# Side-chain replacements in a minibinder against an Idiomarina Hpt domain

The target is an Hpt domain-containing protein from Idiomarina. Its binding site is mostly helical, with a nonpolar centre bordered by polar and charged residues.

Target sequence: MNEMTDCLMNFQRGLRHCDGQVNIYQAVLKAFCEQYANRLCQHHSIASDGLYQELHALKGLSATIGAQSLSELTESAFKNWTSMSDDSRIKALDSIQFELSKVLDEIKEYLTQNN

Starting minibinder, 94 residues: GGKIVRMPQEIRSVKDGIIRDNEAEIVAKVEGFDLFRKIVRVAKKYNLPGQIILQLFNKINLAHDTGEESLEFEVEADGVKVKAEAEIVPEDQQ

The predicted pose of the binder on its target:
């Protein structure tokens, strides 16, 4: 058994978004990991347009690479952001950061197995 | 998702994109259902770094979500610069 069944990453779908080009998809996955490797979503910028834009970017990029669950989780926070209390925003960010960590781990495992 | 609409426009050549030492400037017109595929084809042809590809995907995803009809954006990473144009045409063409 060389592949875990994980509900977070759908690598087949992500590869299709990259026109079946494995080298392109792997480069995109590496770039995604680099973009989010040293940075977690921050809770303290509750009115920050930067945080909102980061969530918007994460929602779209997650779907593109095959992390549909992370995309949906992020979208839920994104769509409700202006109506959420500070406490709700913090909890949403914590959930997103936790799932993002797991996605990054799955991507790193995938890249190791396919080198 | 969004209202991504096709432009009958080829991805123009390297000459339209201007590629120099450590830099690549690519002017691309991107169509809705073909957006990722067109980006991937350009990336393959010009050996674009993954960070450039990721940011192009990001810009296109954002345009989809905001319903923008046209935009110009520029991405730069790893000494490569890509300029991209996207036009969102009414859905009735698809």
């Amino acid at each position: 058994m060389n592949e875990m069944t994980d509900c977070l990453m759908n690598f087949q779908r992500g590869l299709r978004h990259c026109d079946g080009q494995v080298n392109i998809y792997q480069a995109v996955l590496k770039a995604f990991c680099e973009q989010y490797a040293n940075r977690l979503c921050q809770h303290h910028s509750i009115a920050s347009d930067g945080l909102y834009q980061e969530l918007h970017a994460l929602k779209g990029l997650s779907a593109t690479i095959g992390a549909q669950s992370l995309s949906e989780l992020t979208e839920s926070a994104f769509k409700n952001w202006t109506s959420m209390s500070d406490d709700s925003r913090i909890k949403a960010l914590d959930s997103i950061q936790f799932e993002l960590s797991k996605v990054l781990d799955e991507i790193k495992e995938y890249l190791t197995q396919n080198n | 998702g969004g209202k991504i609409v096709r432009m009958p426009q080829e991805i123009r050549s390297v000459k339209d994109g201007i590629i120099r030492d450590n830099e690549a400037e690519i002017v691309a017109k991107v169509e809705g259902f073909d957006l990722f595929r067109k980006i991937v084809r350009v990336a393959k042809k010009y050996n674009l770094p993954g960070q450039i590809i990721l940011q192009l995907f990001n810009k296109i995803n954002l345009a989809h979500d905001t319903g923008e009809e046209s935009l110009e954006f520029e991405v730069e990473a790893d000494g490569v610069k890509v300029k991209a144009e996207a036009e969102i045409v009414p859905e009735d063409q698809q």

The binder meets this site mainly through two helices. All structures and binding changes described here are computational predictions rather than experimental observations.

## Design 1: Q51A and D65Q

With Q51A and D65Q, predicted binding is weaker than for the starting design. In binder helix 2, alanine gives up most of the contact with target A31. Q65 still hydrogen-bonds to target H56 but, lacking a charge, loses the salt bridge to target K59. Either loss could matter.

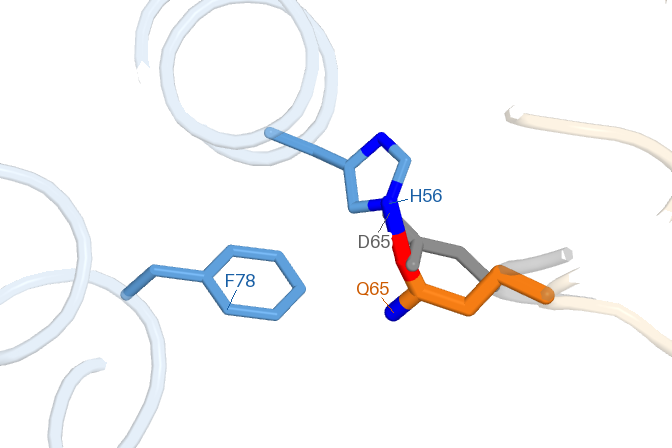
D65Q near target H56 and F78, with the old binder overlaid on the new pose, the old side chain gray, the new orange and target residues blue. Here and below, any dashes link polar atoms that lie close in one sampled model; the text goes by what most predictions agree on, which may be fewer bonds.

## Design 2: R41K and G50L

R41K and G50L together are predicted to weaken binding greatly. In helix 1, K41 reaches target D19, where arginine had no stable contact. In helix 2, L50 presses against target A27, which glycine only grazed. The added bulk may disturb how the helices sit.

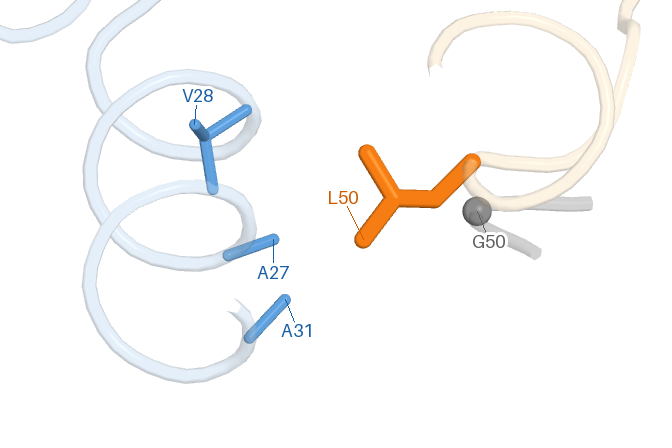
G50L beside target A27, V28 and A31, with the old binder overlaid on the new pose.

## Design 3: L54I and N61G

The helix 2 pair L54I and N61G is predicted to be tolerated. Isoleucine stays against target A31, F32 and L61, trading Q35 for V28. Glycine gives up hydrogen bonds to target T64 and the G60 backbone, so these bonds may contribute little, or their loss may be offset.

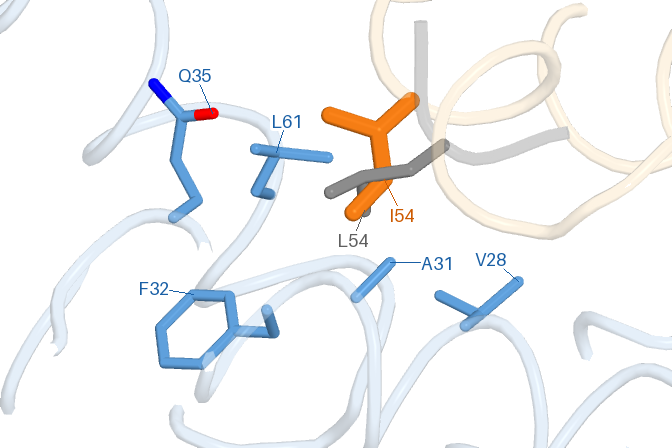
L54I among target V28, A31, F32, Q35 and L61.

## Design 4: V40T and Q55Y

Predicted affinity is about unchanged by V40T and Q55Y. Threonine, shaped like valine, preserves helix 1 contacts with target C18, D19, Q21 and I24. In helix 2, tyrosine loses glutamine's hydrogen bond to target Q35. The starting design remains the current lead.

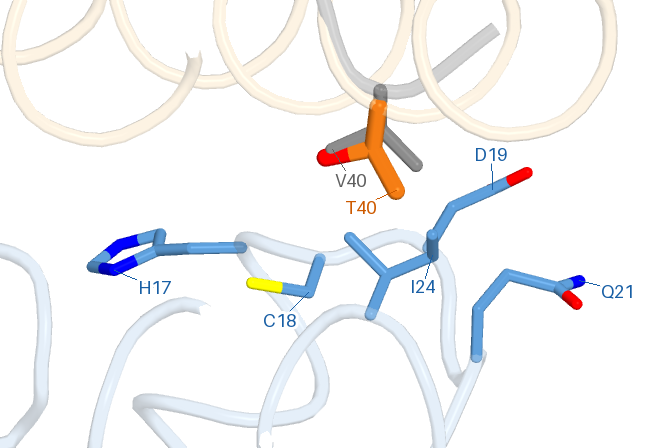
V40T beside target C18, D19, Q21 and I24.

## Design 5: F57Y and L62W

The design carrying F57Y and L62W is expected to be a stronger binder and becomes the current lead. In helix 2, the ring at position 57 shifts from target C18 and V28 to G60 and L61, keeping T64. Tryptophan covers target Y52, Q53 and H56, whereas leucine reached only H56. Binder F33 also settles against target A63 and T64. Broader packing may explain the gain, though neither replacement is isolated.

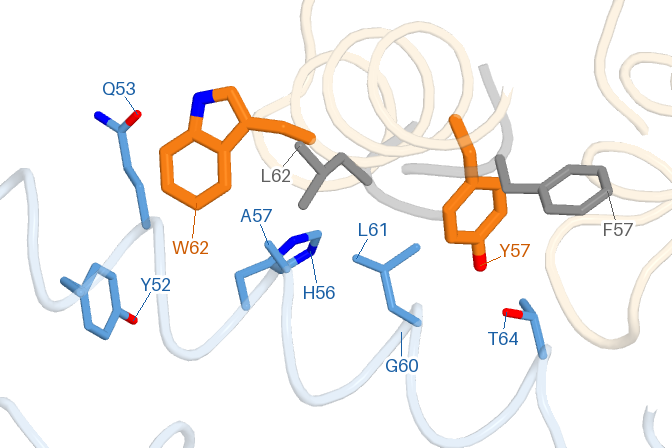
F57Y and L62W with target Y52, Q53, H56, G60, L61 and T64.

## Design 6: Q51Y and Y57T

Adding Q51Y and Y57T to the current lead is predicted to be damaging. Y51 loses glutamine's hydrogen bond to target E34 and only brushes A31. The short T57 retains target L61 but loses G60 and T64, plausibly leaving space that the ring filled.

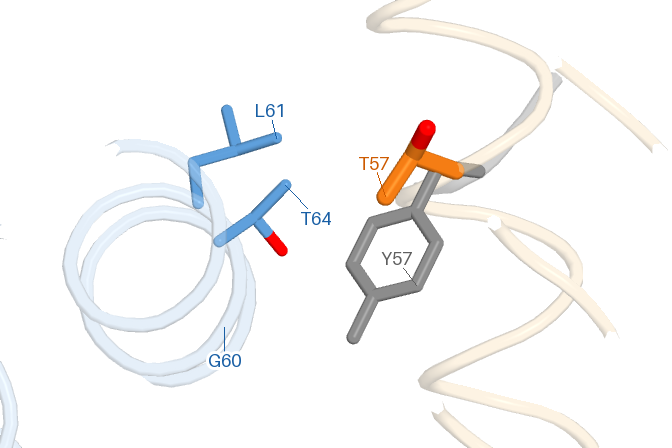
Y57T beside target G60, L61 and T64.

## Design 7: W62K

W62K is predicted to strengthen binding and is carried forward. Lysine exchanges tryptophan's packing against target Y52, Q53 and H56 for a hydrogen bond to Q53. This partly polar edge may suit a flexible hydrogen-bond donor.

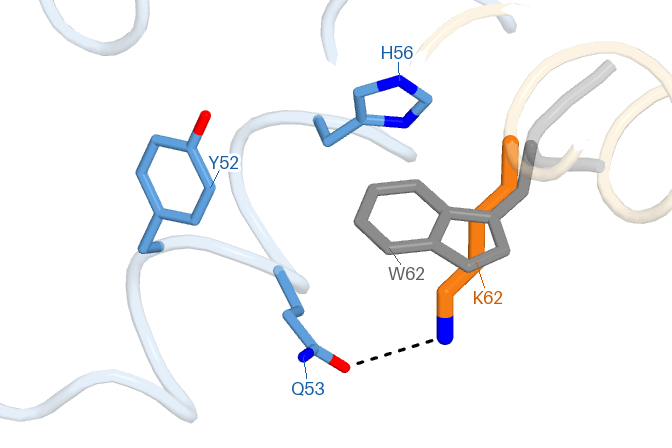
W62K near target Y52, Q53 and H56.

## Design 8: F33W and F36I

Predicted affinity is much lower with F33W and F36I. In a binder loop, F33 lies against target H17, A63 and T64, but the larger tryptophan finds no lasting contact. In helix 1, F36 spans target H17, C18, V28 and T64, while isoleucine keeps only H17. Phenylalanine's size and flat shape appear to suit this patch.

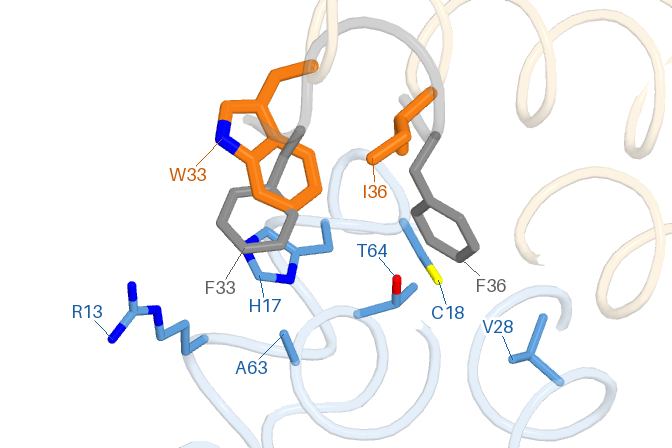
F33W and F36I with target H17, C18, V28, A63 and T64.

## Design 9: N61L and K62W

With N61L and K62W, predicted binding is stronger, and this design becomes the current lead. Tryptophan trades lysine's hydrogen bond for renewed packing against target Y52, Q53 and H56. Only N61L separates this design from the lower-ranked design 5, so leucine earns the credit for that difference. Contacts do not explain why: both asparagine and leucine merely skim target H56 and G60.

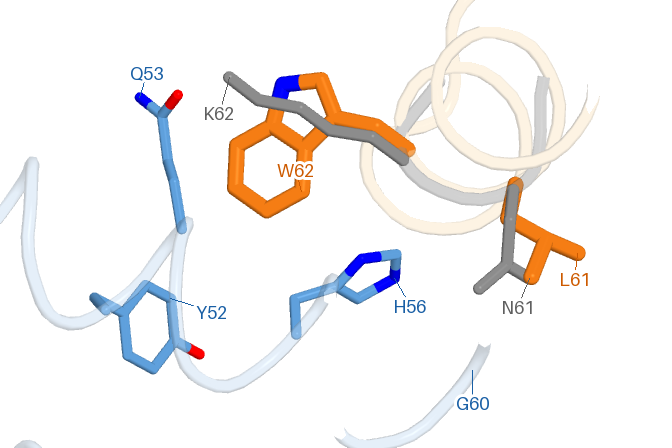
N61L and K62W near target Y52, Q53, H56 and G60.

## Design 10: V40E and R41N

The combination of V40E and R41N is predicted to be severely damaging. Glutamate keeps valine's contacts with target C18 and I24, probably at the cost of placing charge against nonpolar surface. Asparagine loses the salt bridge that R41 makes with target D19 in the current lead.

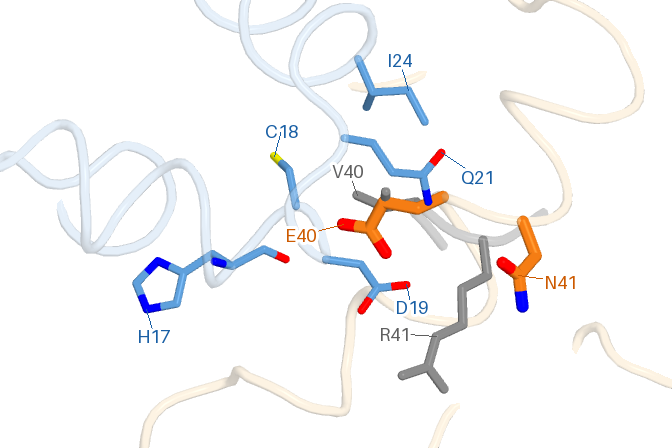
V40E and R41N beside target C18, D19, Q21 and I24.

## Design 11: D65E

D65E leaves predicted binding about the same and is not retained. The longer acid keeps its hydrogen bond to target H56 and reaches F78, but loses the K59 salt bridge. Binder Y57 gains a hydrogen bond to target T64, so gains and losses may balance.

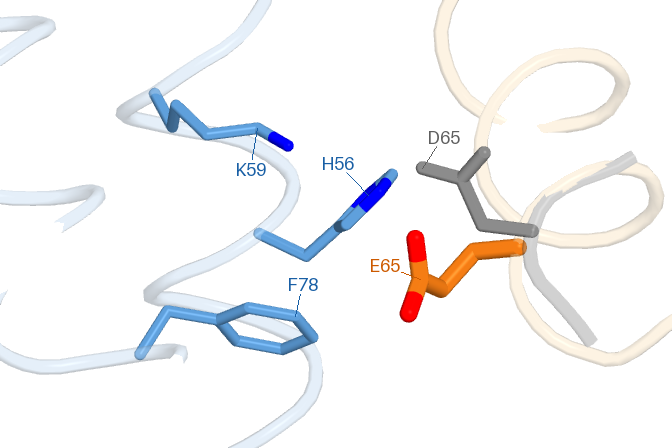
D65E with target H56, K59 and F78.

## Design 12: P8R and R37Q

P8R and R37Q are predicted to be tolerated, leaving the current lead in place. Position 8, in a binder strand, has no stable target contact with either side chain. In helix 1, Q37 exchanges a salt bridge to target D19 for contact with H17 and a hydrogen bond to the R16 backbone, which may compensate.

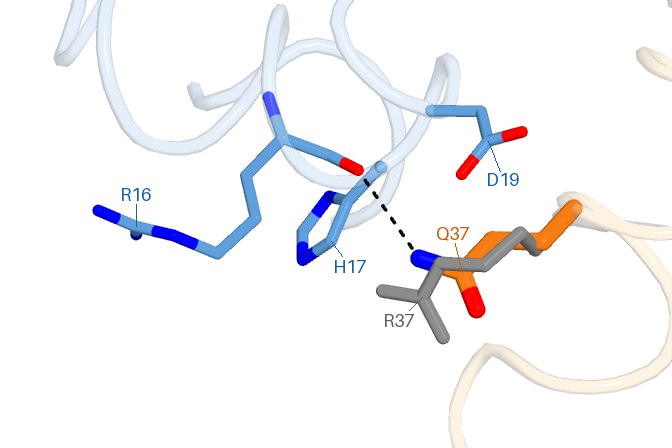
R37Q near target R16, H17 and D19.

## Design 13: F33D and W62E

A design with F33D and W62E is expected to be a far weaker binder. D33 retains target H17 but loses A63 and T64. E62 hydrogen-bonds to target Q53 but loses Y52 and H56. Lysine made a similar trade favorably, so the cost may lie in negative charge at 62, the missing ring at 33, or both.

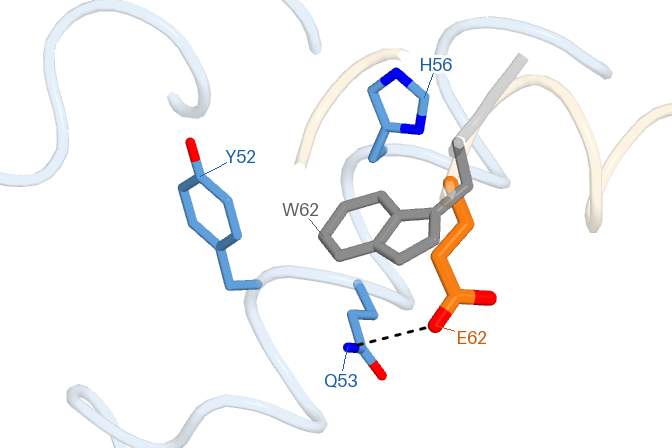
W62E beside target Y52, Q53 and H56.

## Design 14: R41Y and G50F

Predicted binding is much weaker after R41Y and G50F. Tyrosine forfeits the salt bridge to target D19. F50 meets target I24, A27 and V28, where glycine made little contact, while binder F36 and V40 lose target C18. The ring may act as a wedge that displaces helix 1.

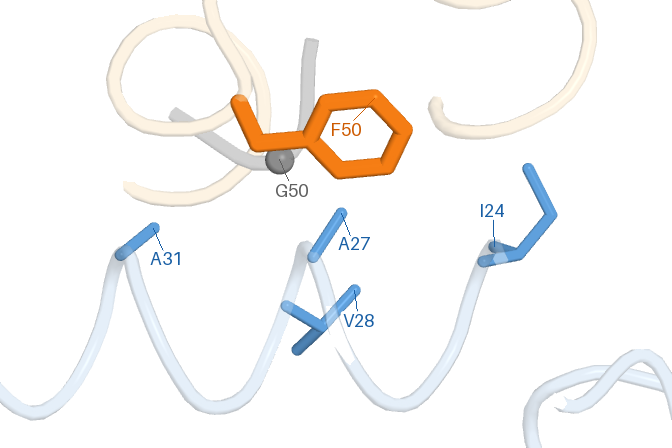
G50F with target I24, A27, V28 and A31.

## Design 15: F36V and G50W

F36V with G50W is predicted to weaken binding sharply. The complex cannot be modelled reliably, so the new contacts are unknown. Plausible causes are removing the ring that spans target H17, C18, V28 and T64, and adding bulk opposite target A27 and A31.

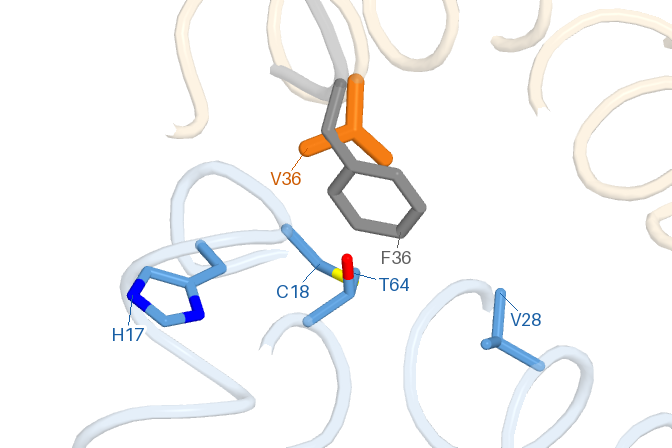
F36V with target H17, C18, V28 and T64.

## Design 16: F33Y and W62E

With F33Y and W62E, predicted affinity is far lower. Tyrosine adds only a hydroxyl, yet loses target A63 and T64, keeping H17. Glutamate replaces tryptophan's broad packing with glancing contact at target Q53 and H56. Because design 13 also contains W62E, neither establishes the cost of changing F33 alone.

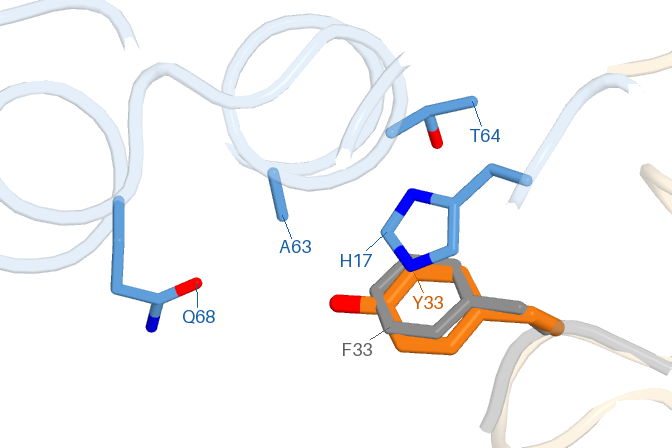
F33Y near target H17, A63, T64 and Q68.

## What the target wants from a binder

Design 9 is the best overall. It carries F57Y, N61L and L62W, and its predicted binding is far stronger than the starting design's, with a confidently modelled interface.

Final sequence: GGKIVRMPQEIRSVKDGIIRDNEAEIVAKVEGFDLFRKIVRVAKKYNLPGQIILQLYNKILWAHDTGEESLEFEVEADGVKVKAEAEIVPEDQQ

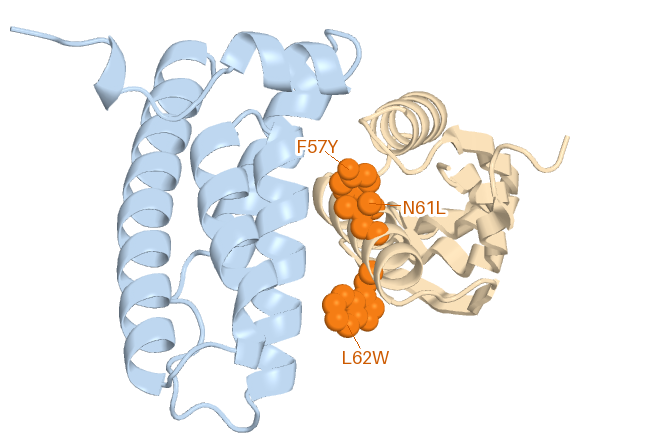
The final complex, with the target pale blue, the binder pale orange and side chains that differ from the start as orange spheres.

The predictions favor an aromatic and nonpolar centre. Binder F33, F36 and Y57 gather around target T64, while binder V40, I53 and L54 cover target C18, I24, V28, A31, F32 and L61. Leucine is preferred to asparagine at binder position 61. Tryptophan serves at 62, although lysine ranks higher alongside N61 and is untested alongside leucine.

Around this centre, the favored design pairs polar groups: binder R37 and R41 with target D19, binder K44 with target Q21, binder Q51 with target E34, and binder D65 with target H56 and K59. Glutamine at 37 and glutamate at 65 appear acceptable.

The predictions argue against bulk at binder position 50, acids at 33, 40 or 62, loss of the rings at 36 or 57, and replacing F33 or R41. Each of these cautions comes from paired replacements, so the individual costs remain inferences.